# Side-chain variants of a minibinder against a sigma factor

## The starting design

The starting design is a 67-residue minibinder against an RNA polymerase sigma factor from Eubacteriales. All structures and effects on binding described here are computed predictions, not laboratory measurements.

Target: MRINVRQFECAIVQYQSLIFTICLTMTKNYFDAEDLAQETFLSAYRNWNRFDGENPKAWLTAIAVNKCRDFLKSPARKSLPLPEEDAALLRDPGGLPEEQAEDRMSKEHIRGLCGRLKEPYRSVAESYFCDEKKLSELARESGQNIRTLETRLYRAKKLLKALWEEEQQ

Starting binder: SPFLSTPIEVFREGAKYLADNAHTKSLDELLAYFDSIIAQYADELTPEEIEELRRDFISVVREIRAQ

In silico complex, binder last:
Amino acid sequence: MRINVRQFECAIVQYQSLIFTICLTMTKNYFDAEDLAQETFLSAYRNWNRFDGENPKAWLTAIAVNKCRDFLKSPARKSLPLPEEDAALLRDPGGLPEEQAEDRMSKEHIRGLCGRLKEPYRSVAESYFCDEKKLSELARESGQNIRTLETRLYRAKKLLKALWEEEQQ
Amino acid sequence: SPFLSTPIEVFREGAKYLADNAHTKSLDELLAYFDSIIAQYADELTPEEIEELRRDFISVVREIRAQ
Repeated sequence: MRINVRQFECAIVQYQSLIFTICLTMTKNYFDAEDLAQETFLSAYRNWNRFDGENPKAWLTAIAVNKCRDFLKSPARKSLPLPEEDAALLRDPGGLPEEQAEDRMSKEHIRGLCGRLKEPYRSVAESYFCDEKKLSELARESGQNIRTLETRLYRAKKLLKALWEEEQQ
Repeated sequence: SPFLSTPIEVFREGAKYLADNAHTKSLDELLAYFDSIIAQYADELTPEEIEELRRDFISVVREIRAQ
């Protein structure tokens, strides 16, 4: 039986935490997991017409597992060093990596990483990763153009991923 | 945190195992391993939770293999 778009969107909201957790468990990288979770839901959205409506939890999980497996096999799993232009967007570009390995996934640790970015990247990163706001909410609240926020978030994610991975050296 | 529930932790471990094994092992082998994960948490799971975990796991295996 085919589900309607409202039922599909409810399933996505219901399973966001599970899918992120699976991606995080498989990749052991917070920012790769966030990207893969989003790619999982995008793939599900593109293919929801083919979904038979039974067990959305299992369907979404299968998509996530396949995407994580493909990612782990690919060269794209490895970050490149930041270009000089991107390093200039950090408040302390020569700063030492943090050494708090045990709780690197905590909100406090992620907020600390966000604090190392210069504006306008810090505010969008904190709102998105720490306050869990959708970009559409942020655009509405701030009066900013959503395309501008998307570009800033994209740059912020690259910076945060590089910082996060430096901690693992 | 969604990571505190035992059924979620068991399902997540099953999904992790499937990443490496879903295309190389038989359904019987996959279920035997998942049942061993369930057994490690048996004191923390109700019979209803165990039944749901097995059903969900089978569904995931079938969906992965359908691709």

The binder lays two helices against a mostly helical surface. From helix 1, F11 meets target L18, K57 and T61, while R12, A15, K16 and A19 line the target stretch from T21 to M26. From helix 3, D56 pairs with target N55 and K57, and V60, E63 and I64 cover the target helix between A58 and V65. At the binder's end, Q67 hydrogen-bonds to target N66.

Each mutant is built on and compared with the current lead, the best design so far, which is initially the starting design.

## R12T and A19P

Together, R12T and A19P are predicted to diminish binding. In the current lead, R12 lies along target T21, I22 and T25, and A19 touches target M26. The mutant cannot be placed reliably. Threonine has less reach than arginine and proline tends to disrupt helices, so either could be responsible.

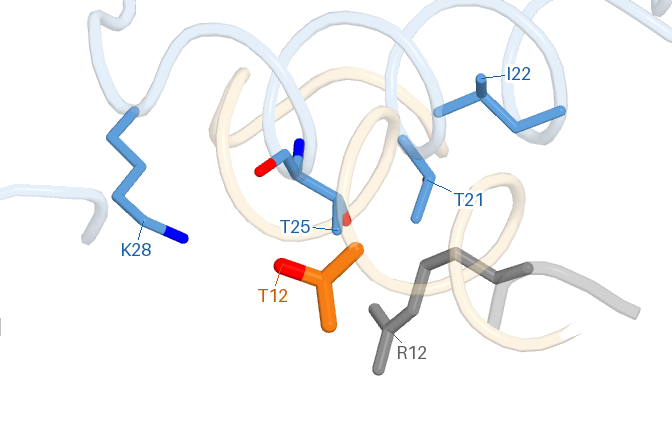
R12T laid onto the earlier design's pose, with the old side chain gray, the new one orange and target T21, I22, T25 and K28 blue. Dashes in these pictures mark polar contacts in a single prediction; a bond that most other predictions lack is treated as absent in the text.

## Q67L

Q67L is predicted to diminish binding sharply. Leucine cannot reproduce glutamine's hydrogen bond to target N66, but the mutant's position on the target is uncertain, and the contacts leave so large a loss unexplained.

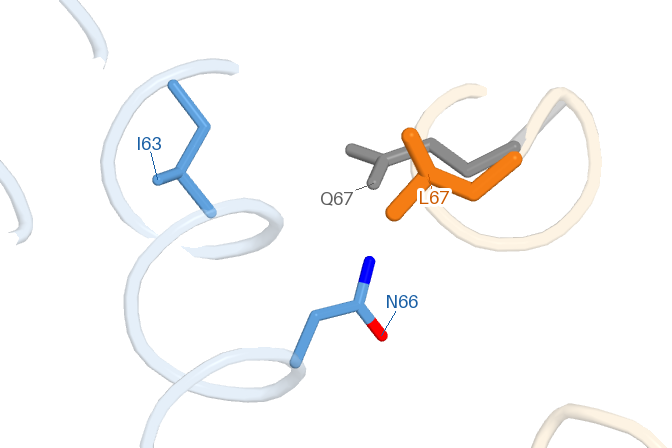
Q67L superimposed on the earlier pose, beside target I63 and N66.

## I8M and I64K

Combining I8M with I64K greatly diminishes predicted binding. Binder I8 only grazes target L18, whereas I64 rests against target A62 and V65. No dependable pose emerges for the mutant. A charged lysine on that nonpolar patch is a plausible cause, although its effect is not separated from that of I8M.

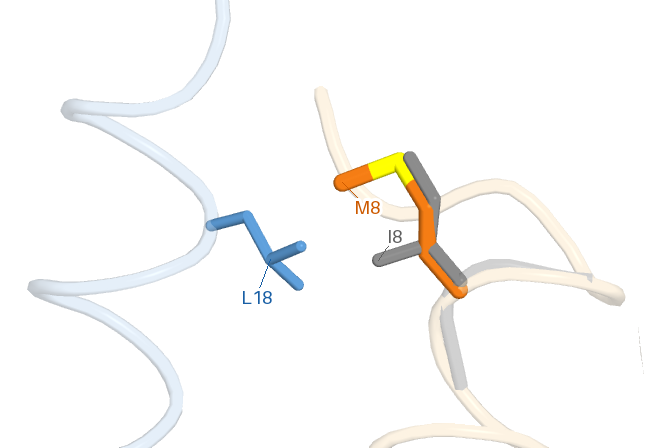
I8M overlaid on the earlier pose, near target L18.

## I8D and E63F

I8D and E63F together are predicted to boost binding greatly. In helix 1, D8 exchanges a marginal contact with target L18 for a salt bridge to target K57. In helix 3, where glutamate meets only target W59, the F63 ring also reaches target F51, A58 and A62, a nonpolar group well suited to an aromatic side chain. Binder P2 loses contact with target S17. Either mutation could supply the gain, and both are carried forward in the current lead.

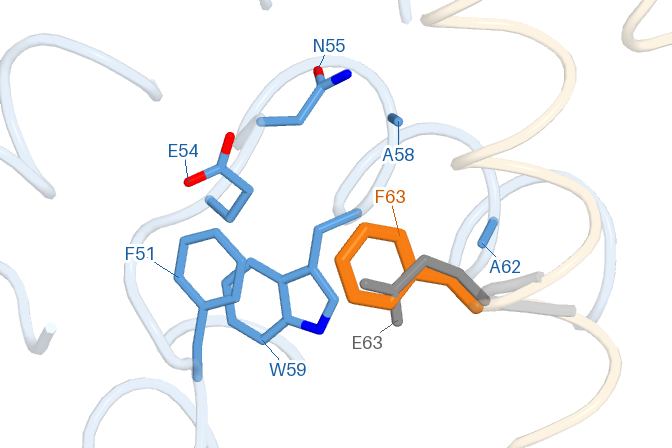
E63F among target F51, A58, W59 and A62.

## A15L

With A15L, predicted binding diminishes. Alanine in helix 1 touches only target I22. Leucine adds target T61 and V65, but binder R12 loses its own contact with I22. The larger side chain may crowd an already close fit, so extra contacts need not mean a better interface.

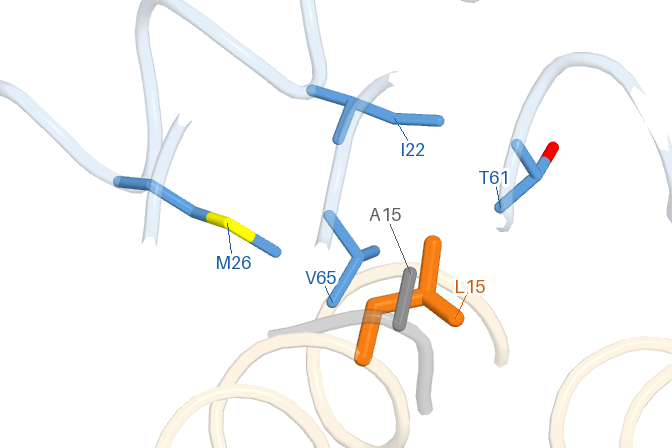
A15L facing target I22, M26, T61 and V65.

## F63R

F63R leaves predicted binding about the same. Arginine keeps target A58 and W59 but gives up F51 and A62, instead forming a salt bridge to target D52 and a hydrogen bond to the backbone of target E54. Binder R12 also leaves target T25. The polar contacts appear to offset the lost ring packing, and the current lead keeps F63.

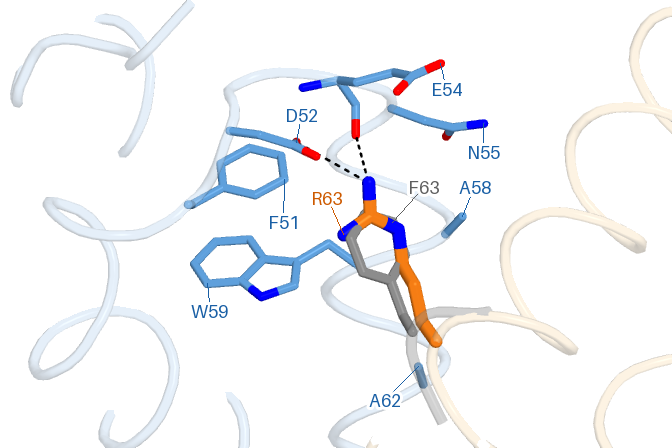
F63R with target F51, D52, E54, A58 and W59.

## F11M and S59Y

The pair F11M and S59Y is predicted to diminish binding. Of the target residues around F11, methionine retains T61 and loses L18 and K57. In helix 3, tyrosine trades serine's hydrogen bond to target N55 for contact with target A58 and W59. Despite some new contacts elsewhere, binder F63 loses target F51 and A58, and binder D56 loses its salt bridge. Tyrosine may compete with F63 for space, though removing the F11 ring could also matter.

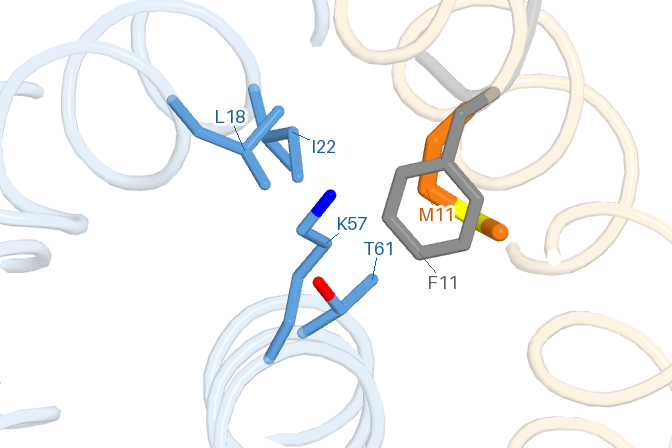
F11M beside target L18, I22, K57 and T61.

## D8V and F63Y

D8V with F63Y makes little difference to predicted binding. Valine forfeits the salt bridge to target K57 and scarcely reaches target L18. Tyrosine preserves ring contacts with target F51, A58 and W59 and adds hydrogen bonds to target D52 and the N55 backbone. The mutations may each be neutral or may cancel, and neither is kept.

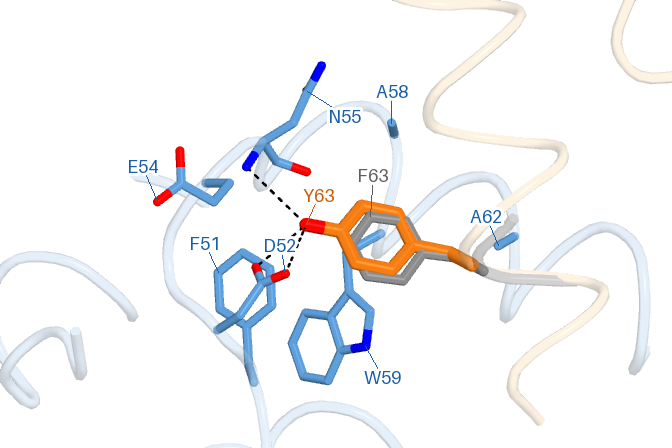
F63Y with target F51, D52, N55, A58 and W59.

## D56R and Q67W

Introducing D56R and Q67W is predicted to diminish binding severely. In the current lead, D56 engages target N55 and K57, and Q67 bonds to target N66. The mutant has no trustworthy placement. Arginine would put a positive charge near target K57, and tryptophan may be hard to accommodate at the binder's end, but their shares of the loss are unknown.

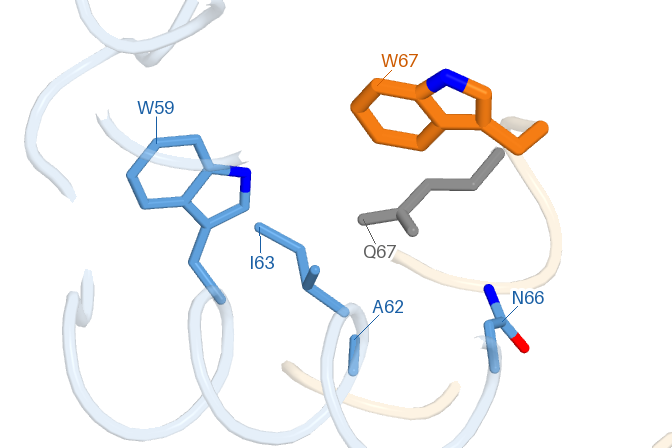
Q67W laid onto the earlier pose, near target W59, A62, I63 and N66.

## I64V

After I64V, predicted binding is essentially unchanged. Valine is one carbon smaller but still meets target A62 and V65, apparently preserving enough nonpolar contact. The current lead stays as it is.

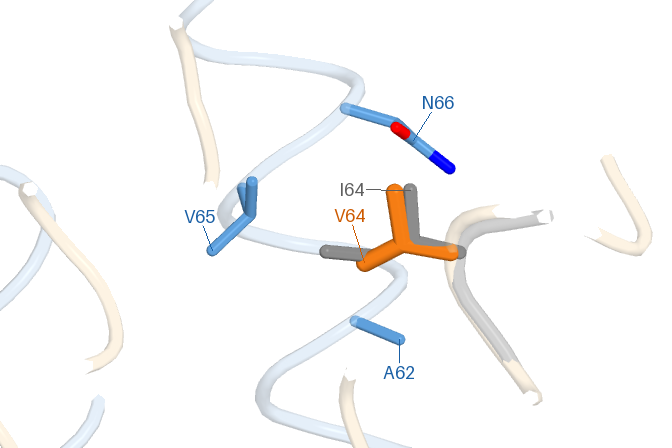
I64V opposite target A62, V65 and N66.

## F11L and Q67R

The mutant carrying F11L and Q67R is predicted to bind about as well as the current lead. L11 keeps target K57 but loses L18 and T61, and binder D56 loses its salt bridge. Meanwhile, R67 lies against target N66 and pairs with target D70, and binder P2, L4 and D8 gain contacts. Gains may balance losses, and neither mutation is retained.

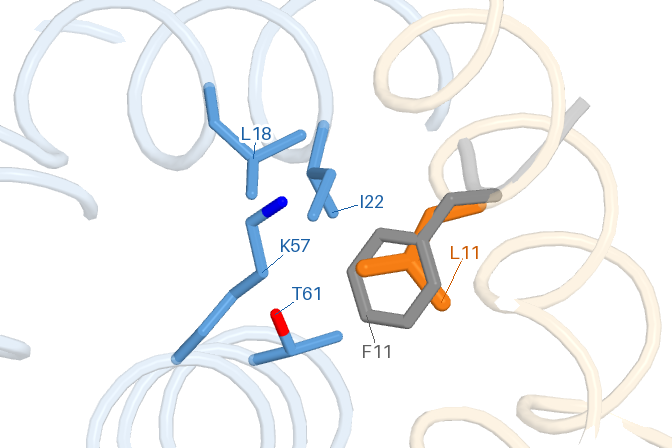
F11L near target L18, I22, K57 and T61.

## Q67M

Q67M has no appreciable effect on predicted binding and is not kept. Methionine replaces the hydrogen bond to target N66 with nonpolar contacts to target A62 and I63, while binder F63 loses A62. That hydrogen bond therefore seems dispensable here, making its loss a doubtful explanation for the Q67L result.

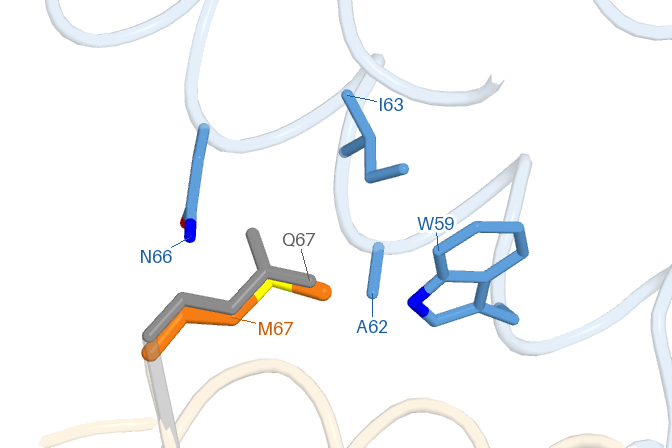
Q67M beside target W59, A62, I63 and N66.

## F63S

F63S is predicted to diminish binding. Serine only brushes target W59 and A62 and no longer reaches F51 or A58, and a new hydrogen bond from binder H23 to target R69 does not make up the difference. Since phenylalanine, arginine and tyrosine all span target A58 and W59, covering this surface seems more important than aromatic character itself.

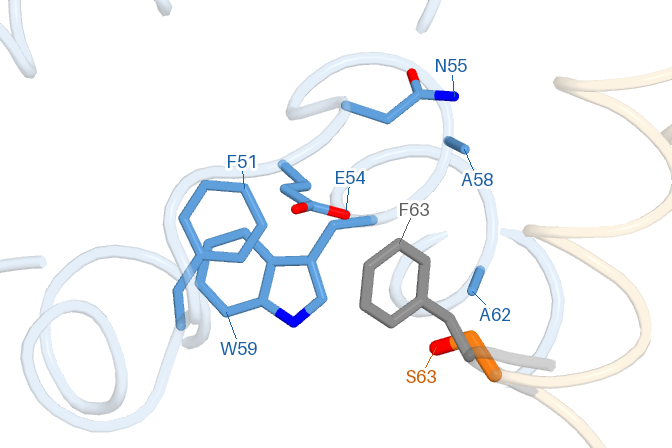
F63S facing target F51, A58, W59 and A62.

## I64R

The I64R mutation diminishes predicted binding. Arginine still touches target A62 and V65, but brings its positive charge close to target R69, and binder F63 loses A62. Charge repulsion is a likely contributor, and would also fit the earlier mutant containing I64K.

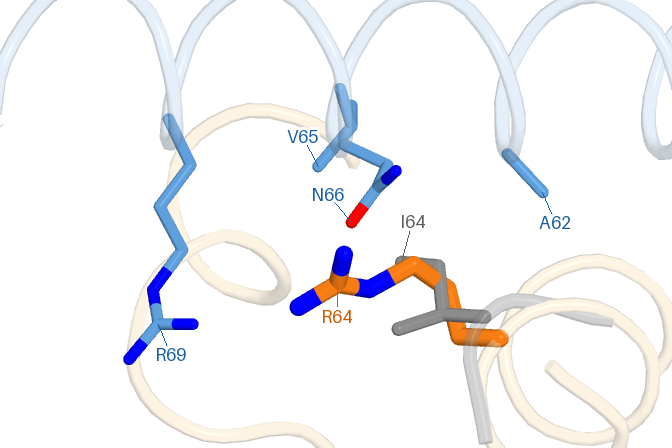
I64R with target A62, V65, N66 and R69.

## D8N

With D8N, predicted binding holds steady, and D8 stays in the current lead. Asparagine loses the salt bridge to target K57 and settles against target L18. The bridge thus appears optional, which suggests, without proving, that E63F supplies most of the earlier joint gain.

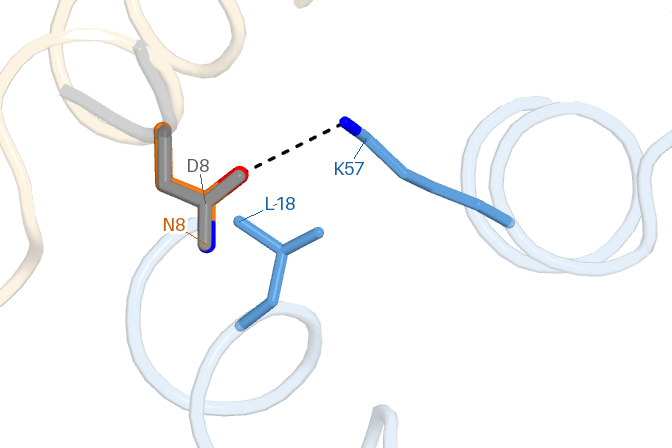
D8N near target L18 and K57.

## I64L

I64L is predicted to boost binding and joins the current lead. Leucine meets the same target residues as isoleucine, A62 and V65. Elsewhere, binder S59 gains packing against target N55, and binder Q67 loses its hydrogen bond. These contacts do not clearly explain the gain. Leucine branches farther from the backbone than isoleucine or valine and favors helices more, so it may fit the patch better or steady helix 3.

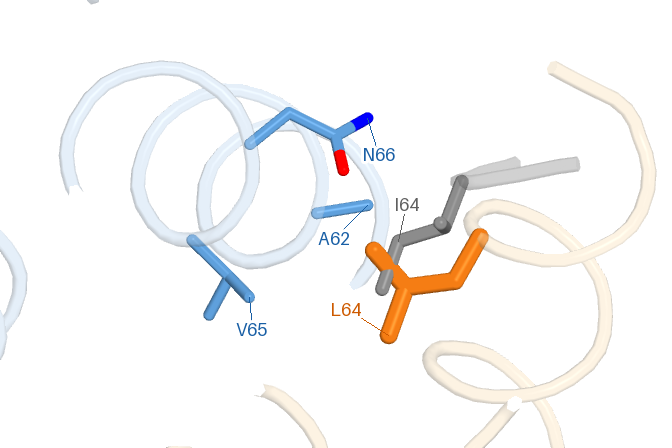
I64L opposite target A62, V65 and N66.

## S59I

S59I is predicted to diminish binding steeply. Isoleucine still touches target N55 and adds target A58, but cannot make serine's hydrogen bond to N55. The tyrosine tried here also lacks that bond, suggesting that a small polar residue suits this spot beside the target's loop better than a bulky one.

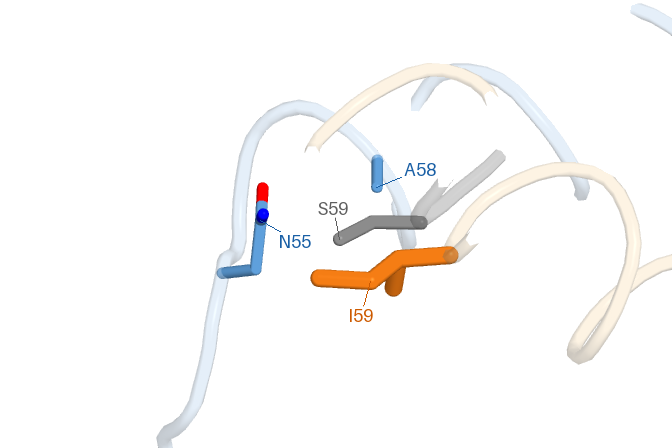
S59I beside target N55 and A58.

## The final design: I8D, E63F and I64L

The best design overall carries I8D, E63F and I64L. Its interface is modelled with confidence, and it is predicted to bind far better than the starting design.

Final binder: SPFLSTPDEVFREGAKYLADNAHTKSLDELLAYFDSIIAQYADELTPEEIEELRRDFISVVRFLRAQ

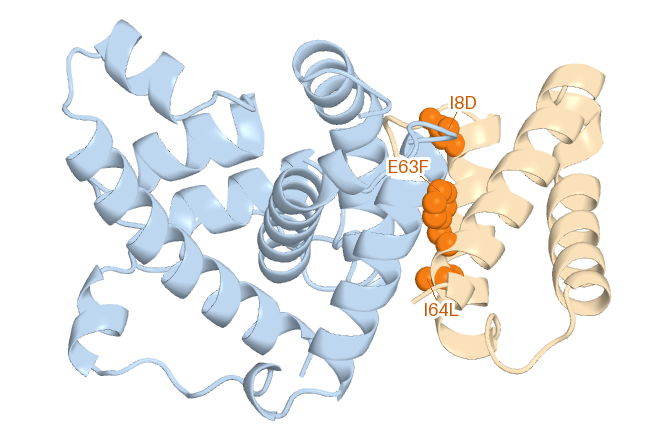
The whole final complex, with the target pale blue, the binder pale orange and the side chains changed by I8D, E63F and I64L as orange spheres.

## What this target wants from a binder

The predictions favor a nonpolar face on binder helix 3, where V60, F63 and L64 cover target F51, A58, W59, T61, A62 and V65. Binder position 63 needs a large side chain: phenylalanine serves, as does arginine with its added polar contacts, and tyrosine is tolerated alongside D8V. Position 64 favors an aliphatic residue, with leucine ahead of isoleucine and valine. Bordering this face, binder S59 hydrogen-bonds to target N55 and is best left small and polar. Binder D56 complements target K57, although it is never mutated alone.

On binder helix 1, the predictions favor keeping A15 small against target I22. Its neighbors F11, R12 and A19 extend the interface, with support only from paired mutations. Binder position 8 is fairly permissive, while position 67 is inconsistent, accepting methionine in one background but not leucine in another.

The changes the predictions disfavor are positive charge at binder position 64 near target R69, bulk at positions 15 and 59, and a small side chain at position 63. Less certainly, they also argue against proline in helix 1 and a positive residue at position 56.